# Editing a nanobody against a TcmI family polyketide cyclase

The target is a TcmI family type II polyketide cyclase from Streptomyces, a kind of enzyme that closes rings in aromatic polyketides.

Target sequence: MEYQALMIRTIDPRHMDDVARIFAEHDRTTDLPRRIGVRRRELFEFHGLYLHLVESDVPFMDRLLEARKDPQFIEVDRKLDAFLRPYRDDTPTMAESRARSFYTWTG

Starting nanobody: QVQLVESGGGLVQVGGSLRLSCVVSGSVFDLYVMGWYRQAPGKRREMVADIKFYGNTRYAGSVKGRFTISRDNAKKTSYLQMNNVKPEDTGVYYCRLSGEEVYWGQGTQVTVSS

The two are predicted to dock like this:
């Protein structure tokens, strides 16, 4: 997909299933990802790093930032905060957790 | 233009209490995180506490249980209640606003004396 965002946080690997359940419930029971334009979500764990990839066929960042006001976003964010921490103490926001893309190749 | 103004710093005795305030002036259209950071002499600036727009809080381990961060969104103000202060709490305390952009205050000195 042409549009992507990758967010980095930390996780105790013992809590991967808890985080997966939180997203599974959110994604199954709400239409918020669709309203933002997110078409795919993948979660990766690597030695305590939490990598959260979202993908879309359309530009979606403005809707994603606006979605932070949505009660469904606030609720899933609150649940995740029990298990996830910022990668660094000075990266507390979603924007500050976002990896910077610096190379793209499309075949 | 966004500006952050800290107040409430000063001299406090070990075991005492102090309350810091940070007022945001200017327009901010983001659900910003407000935070308090400190820099002790000879050390790097470190996070002390932050609070999300809707009230979820985070604390450095060294202050957890002693300091409390709060915010009043209507007044665009954050507060750091510092209780049971220790000599290692001495430093310049900076307010930080994090949204689409990051803003820092000028800092307020806290000195813990025995």
């Amino acid at each position: 997909m042409e549009y992507q965002a990758l967010m980095i946080r930390t996780i105790d690997p013992r809590h991967m299933d808890d985080v997966a359940r939180i997203f599974a419930e959110h994604d199954r029971t709400t239409d918020l990802p669709r309203r933002i334009g997110v078409r795919r979500r993948e979660l990766f764990e690597f030695h305590g790093l939490y990598l959260h990839l979202v993908e879309s066929d359309v530009p979606f960042m403005d809707r994603l930032l606006e979605a932070r006001k949505d009660p469904q976003f606030i609720e899933v964010d609150r649940k995740l905060d029990a298990f996830l921490r910022p990668y660094r103490d000075d990266t507390p926001t979603m924007a500050e957790s976002r990896a910077r893309s610096f190379y793209t190749w499309t075949g | 233009q966004v500006q952050l103004v800290e107040s409430g710093g000063g001299l406090v005795q070990v075991g005492g209490s102090l309350r810091l305030s940070c007022v945001v002036s200017g327009s901010v259209f983001d659900l910003y995180v407000m935070g308090w950071y400190r820099q002790a002499p000879g050390k790097r600036r470190e996070m002390v506490a932050d609070i999300k727009f809707y009230g979820n809080t985070r604390y450095a381990g060294s202050v957890k249980g002693r300091f409390t961060i709060s915010r009043d969104n209507a007044k665009k103000t954050s507060y750091l209640q510092m209780n049971n202060v220790k000599p290692e709490d001495t430093g310049v305390y900076y307010c930080r606003l994090s949204g689409e952009e990051v803003y820092w205050g000028q800092g307020t000195q806290v000195t813990v004396s025995s």

Numbering is sequential along each chain and follows no antibody scheme. The site on the target runs from a helical stretch, where L65, F73 and I74 lie among the charged R68, K69, D77, R78 and D81, through a loop carrying P86, D89, D90, P92 and T93, to A95 and E96. A strand contributes R9.

Every structure and outcome here is computed, with each verdict coming from a modelled interface and none from an experiment. Each candidate is made from the current lead and compared with it, beginning with the starting nanobody.

## Candidate 1: L31Y+S98H+E100F

L31Y+S98H+E100F is predicted to diminish binding sharply. In the current lead, L31 of CDR1 rests against target R68 and K69, while S98 and E100 of CDR3 only graze the surface. Three new rings may crowd the interface, but the candidate has no reliable pose in which to check this.

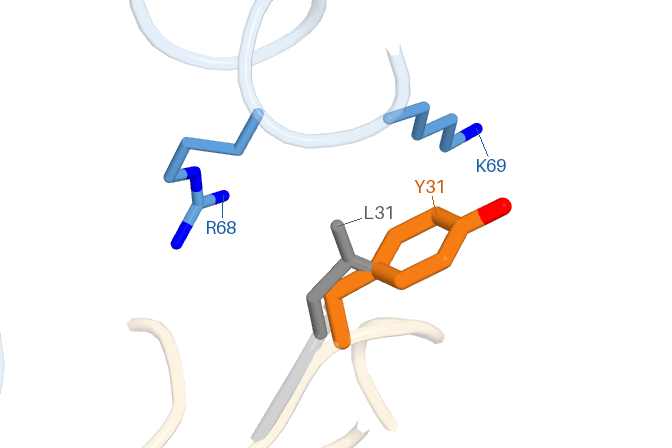
L31Y, laid onto the earlier design's pose beside target R68 and K69, with the old side chain gray, the new one orange and target residues blue. Throughout, dashed lines are the polar contacts of just the one model drawn; some don't hold up in repeat predictions, and the text doesn't count them.

## Candidate 2: Y32F+V33Y+G99D

Y32F+V33Y+G99D gives a predicted gain and becomes the current lead. Binder Y32 has no steady partner, whereas F32 lies against target R68. Binder Y33 keeps valine's contacts with target P92 and T93 and adds a hydrogen bond to the P92 backbone, while binder D99 just reaches target R68. In CDR2, Y54 gains packing against target D77 and R78. Broader aromatic contact plausibly helps, though the three edits cannot be separated.

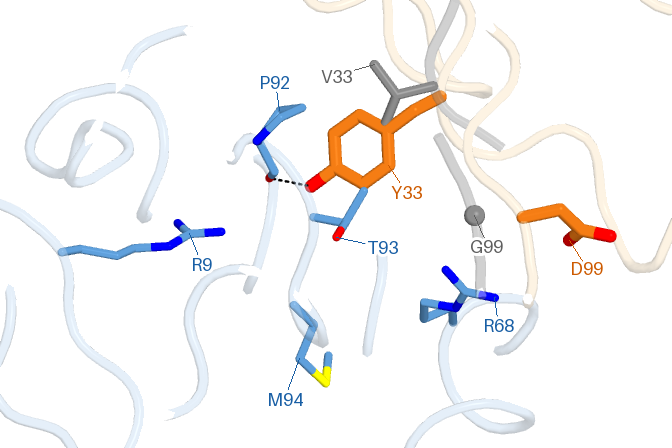
V33Y and G99D with target R9, R68, P92, T93 and M94.

## Candidate 3: F29E+R96M

F29E+R96M brings a large predicted loss. Binder F29 covers target L65 and E66, and binder R96 forms a salt bridge with target E96. Neither replacement holds a steady contact. The pose shifts and binder Y33 loses its hold on target P92. A new salt bridge from framework R44 to target D90 apparently cannot compensate.

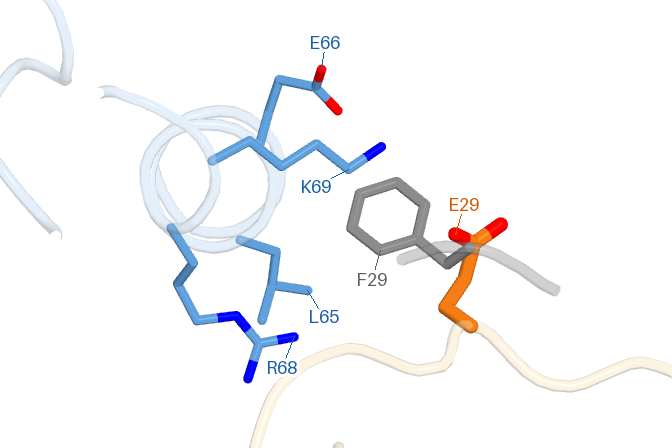
F29E with target L65, E66, R68 and K69.

## Candidate 4: F29D+F53I

F29D+F53I is predicted to boost binding, and both edits carry forward. Binder D29 leaves target L65 and E66 for K69, a suitable neighbour for an acid. Binder I53 makes a hydrophobic contact with target I74 that phenylalanine does not. Binder F32 now also meets target F73 and D77, and binder Y54 bonds to the D77 backbone, although binder Y33 loses its hydrogen bond. Position 29 can evidently accept an acid, so negative charge there seems insufficient to explain candidate 3.

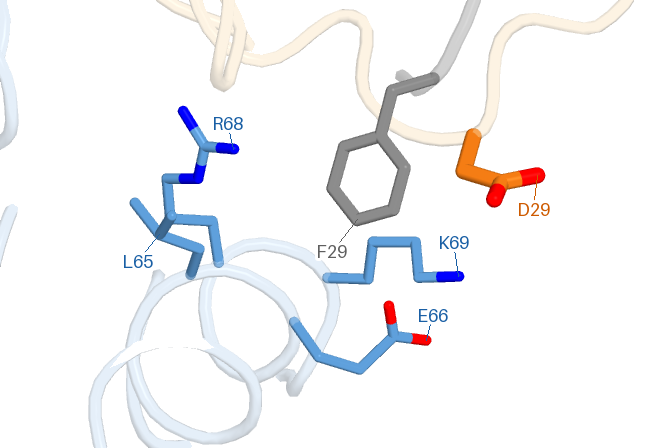
F29D with target L65, E66, R68 and K69.

## Candidate 5: K52R+I53Y+R58K

With K52R+I53Y+R58K, the predicted loss is large. Binder K52 bridges target D77 and D81, but arginine bonds to the target P92 backbone instead. Binder R58 lies on target P86 and holds D89 by a salt bridge and a backbone hydrogen bond, whereas lysine pairs with D81. Binder Y53 meets target K69 in place of I74. The swaps conserve charge yet change partners, suggesting that side-chain geometry matters in CDR2.

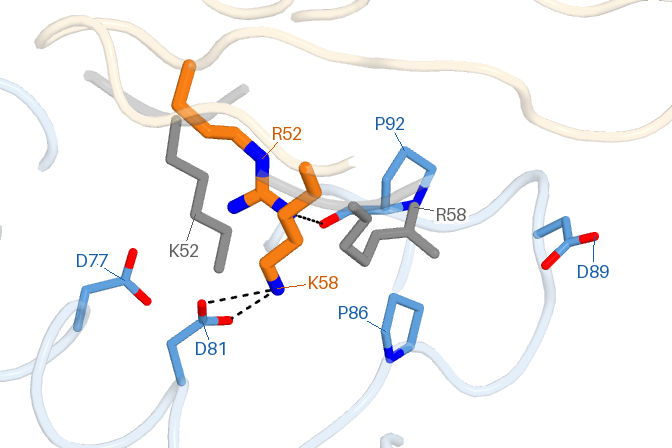
R58K and K52R with target D77, D81, P86, D89 and P92.

## Candidate 6: D30N+R58K

D30N+R58K is predicted to diminish binding greatly. Asparagine removes the charge that pairs binder D30 with target R68, and lysine lacks the branched guanidinium that binder R58 offers target D89. Disturbing two salt bridges together may be the cause, but the modelled placement is too uncertain to show new contacts.

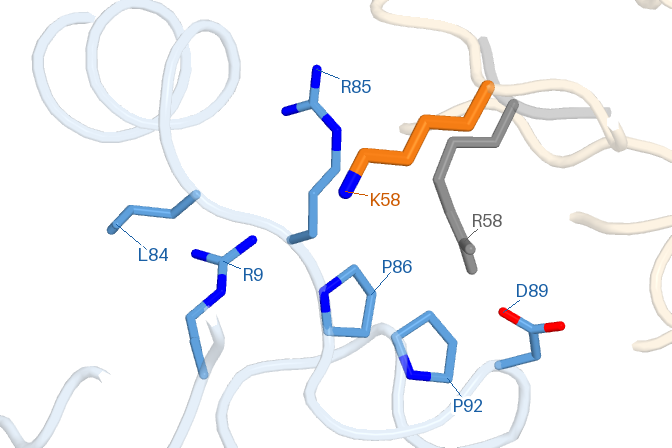
R58K with target R9, R85, P86, D89 and P92.

## Candidate 7: D30G+F32L+D50E

A steep predicted loss follows D30G+F32L+D50E. Glycine gives up the salt bridge to target R68, leucine replaces the ring lying against target R68, F73 and D77, and glutamate lengthens an acid that only skims target P92. No dependable pose emerges, so weakened CDR1 contact is only a possible explanation.

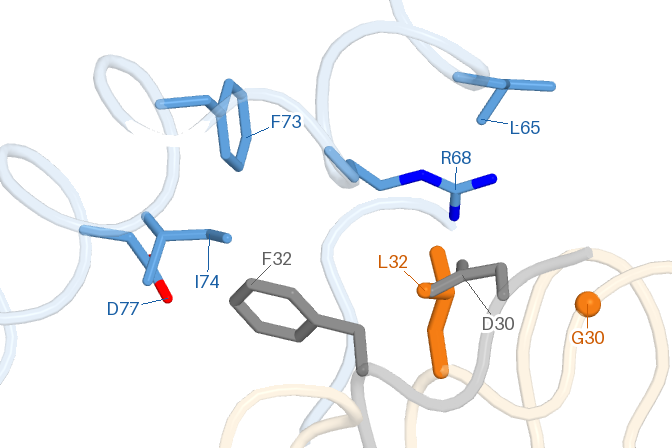
F32L and D30G with target L65, R68, F73, I74 and D77.

## Candidate 8: D30W+R58L+D99E

D30W+R58L+D99E leaves predicted binding about unchanged, and the current lead stays. Binder W30 spreads over target R68, K69 and I74 and bonds to the R68 backbone, while binder E99 takes over the salt bridge to that arginine. Binder L58 loses the polar links to target D89 but rests on P86 and P92. Gains and losses may cancel. In this combination, at least, both D30 and R58 of the binder are replaceable.

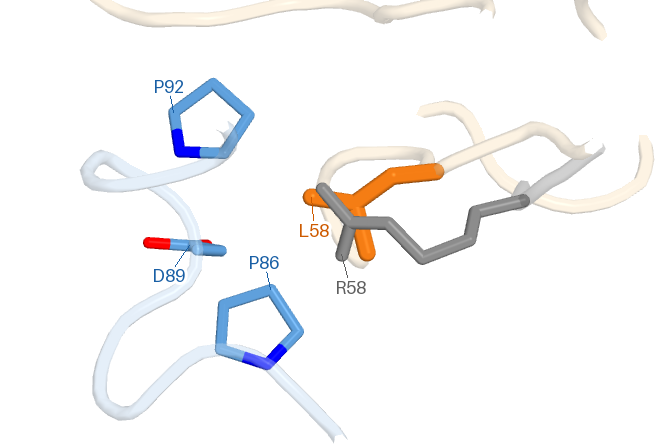
R58L with target P86, D89 and P92.

## Candidate 9: F32Y+I53L

F32Y+I53L is predicted to diminish binding. Binder Y32 keeps target R68 but trades F73 and D77 for T93. Binder L53 loses target I74, and neighbouring Y54 loses packing and a backbone hydrogen bond at target D77. An added hydroxyl and a relocated branch are small changes, but together they seem to loosen the fit against the helix.

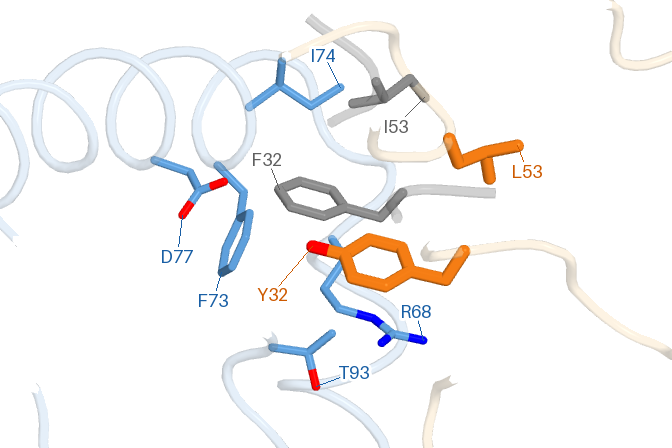
F32Y and I53L with target R68, F73, I74, D77 and T93.

## Candidate 10: D30T+Y54R+R58G

D30T+Y54R+R58G produces a large predicted loss. The edits at binder positions 30 and 58 remove the charges that pair with target R68 and D89. At 54, a flexible cation replaces a ring seated against target I74, D77, R78 and D81. Three contact regions change at once, and without a trustworthy pose their shares remain unknown.

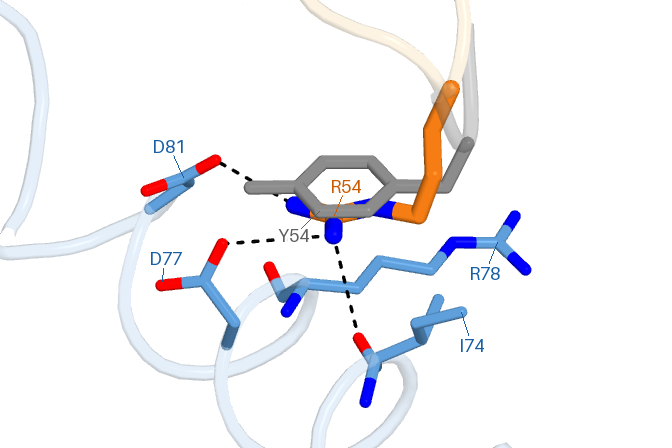
Y54R with target I74, D77, R78 and D81.

## Candidate 11: D30W+E100D+V102A

D30W+E100D+V102A is predicted to boost binding and becomes the current lead. Binder W30 exchanges the salt bridge to target R68 for packing against K69 and I74. Binder E100 touches target L65 but sits near the like-charged D62, and the shorter aspartate may ease that repulsion. Binder position 102 only brushes target E96, before and after. Framework Y37 gains a hydrogen bond to the target D89 backbone, while binder F32 leaves target R68, F73 and D77 for T93. No single edit can take the credit.

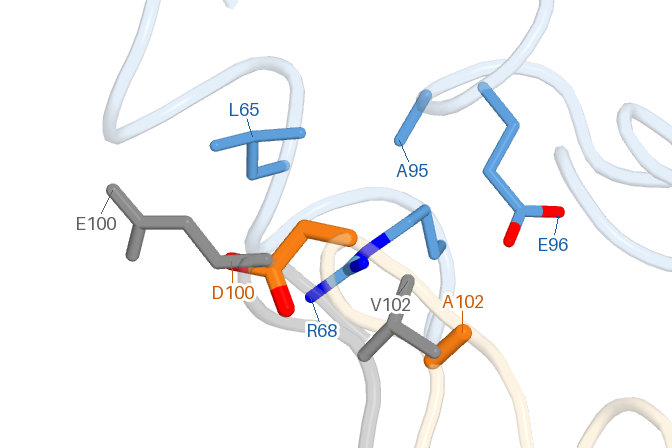
E100D and V102A with target L65, R68, A95 and E96.

## Candidate 12: F32N+N56K

For F32N+N56K, the predicted loss is severe. Binder N32 swaps ring packing at target T93 for a hydrogen bond to the R68 backbone. Binder N56 bonds to the side chain of target D81, whereas lysine bonds to its backbone and forms no salt bridge. In CDR3, R96 loses packing against target D90, and binder D99 loses contacts with target R68 and T93, so the cost may extend beyond the edited loops.

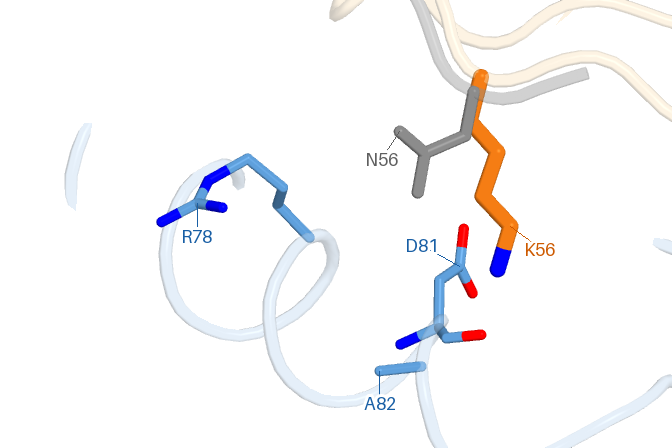
N56K with target R78, D81 and A82.

## Candidate 13: Y33V+I53Y+D100E

Y33V+I53Y+D100E yields a predicted loss. Binder V33 still meets target P92 and T93, but binder Y53 lacks even isoleucine's light touch on target I74. Binder E100 regains target L65. Packing also disappears between binder Y54 and target D77, and between binder D99 and target R68. Several small losses may be adding up.

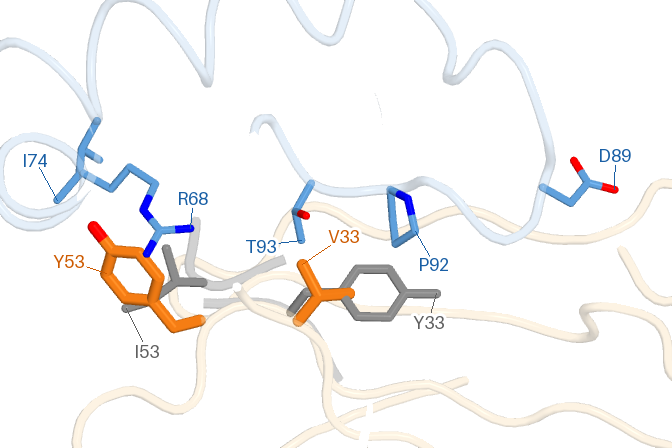
Y33V and I53Y with target R68, I74, D89, P92 and T93.

## Candidate 14: Y54H+D100T

Y54H+D100T brings a predicted gain, and both edits are kept. Binder H54 preserves the hydrogen bond to target D77 and the packing against D77 and R78, with its smaller ring meeting I74 in place of D81. Binder T100 settles against target L65 and R68, perhaps helped by its methyl group. In CDR1, W30 gains a hydrogen bond to the target R68 backbone, and binder F32 returns from target T93 to F73 and D77.

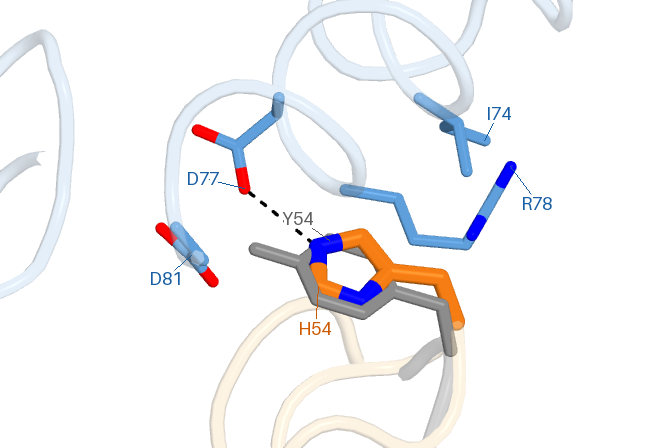
Y54H with target I74, D77, R78 and D81.

## Candidate 15: D50E+R58S

D50E+R58S is predicted to diminish binding heavily. Binder S58 loses arginine's contacts with target P86 and D89 and merely grazes R85, while binder E50 remains marginal. Unlike leucine in candidate 8, serine offers little packing in exchange. That may explain the result, though D50E could also contribute. Across the interface, binder W30 loses target R68.

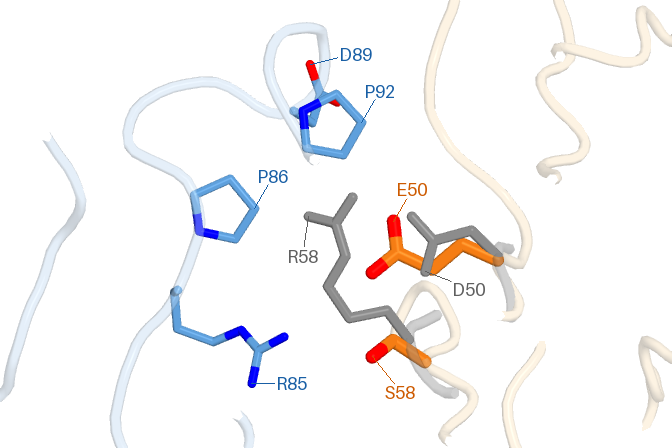
R58S and D50E with target R85, P86, D89 and P92.

## Candidate 16: F32R+Y33N+R96M

F32R+Y33N+R96M results in a large predicted loss. The binder gives up one ring against target F73 and D77, another against P92 and T93, and the arginine that holds target D90 and E96. That is probably too much contact to surrender, although the candidate cannot be placed reliably enough to see what remains.

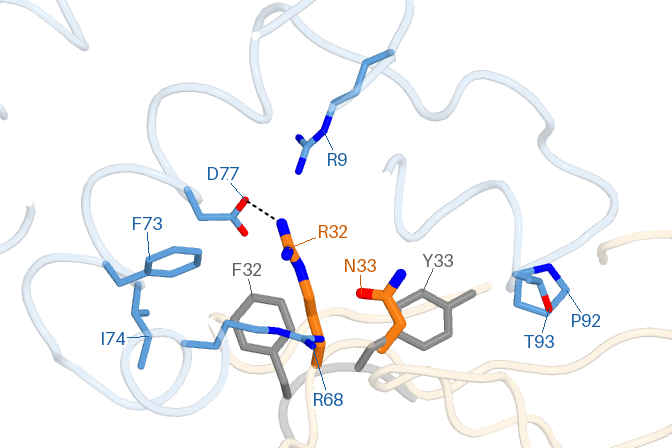
F32R and Y33N with target R68, F73, D77, P92 and T93.

## The final design: F29D+D30W+Y32F+V33Y+F53I+Y54H+G99D+E100T+V102A

Candidate 14 is the best overall, building on candidates 2, 4 and 11. Its interface is confidently modelled, and its predicted gain over the start is large.

Final sequence: QVQLVESGGGLVQVGGSLRLSCVVSGSVDWLFYMGWYRQAPGKRREMVADIKIHGNTRYAGSVKGRFTISRDNAKKTSYLQMNNVKPEDTGVYYCRLSDTEAYWGQGTQVTVSS

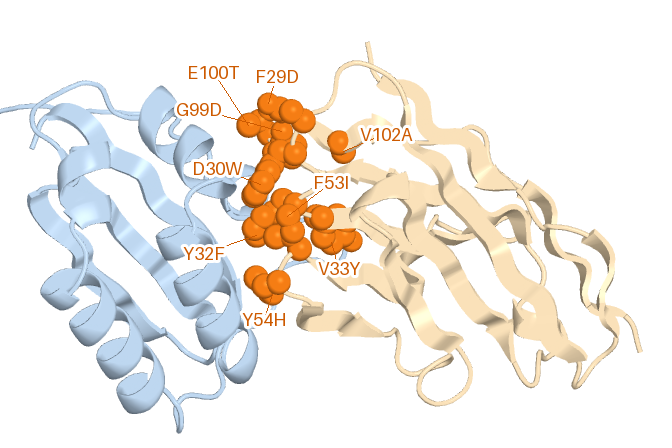
The whole final complex, with the target pale blue, the binder pale orange and side chains that differ from the start as orange spheres.

## What this target wants from a binder

Along the helical stretch, the predictions favor rings and compact packing groups, with acids nearby. Binder W30 covers target R68 and K69, which also form salt bridges with binder D99 and D29, respectively. Binder F32 meets target F73 and D77, binder I53 and H54 share target I74, and binder T100 rests on target L65 and R68.

At the target's acids, they favor well-placed cations and hydrogen-bond donors. Binder K52 bridges target D77 and D81, supported by binder H54 and N56. Binder R58 holds target D89, and binder R96 links target D90 and E96. Beside these, binder Y33 covers target P92 and T93, and framework Y37 and M47 add contact with target D89.

The predictions argue against replacing binder F32 or R96, putting leucine or tyrosine at 53, lengthening D50, or cutting R58 down to serine or glycine. Swaps between lysine and arginine in CDR2 should not be assumed harmless either. Because every candidate combines edits, these preferences are inferred from patterns, and none is established for a single residue alone.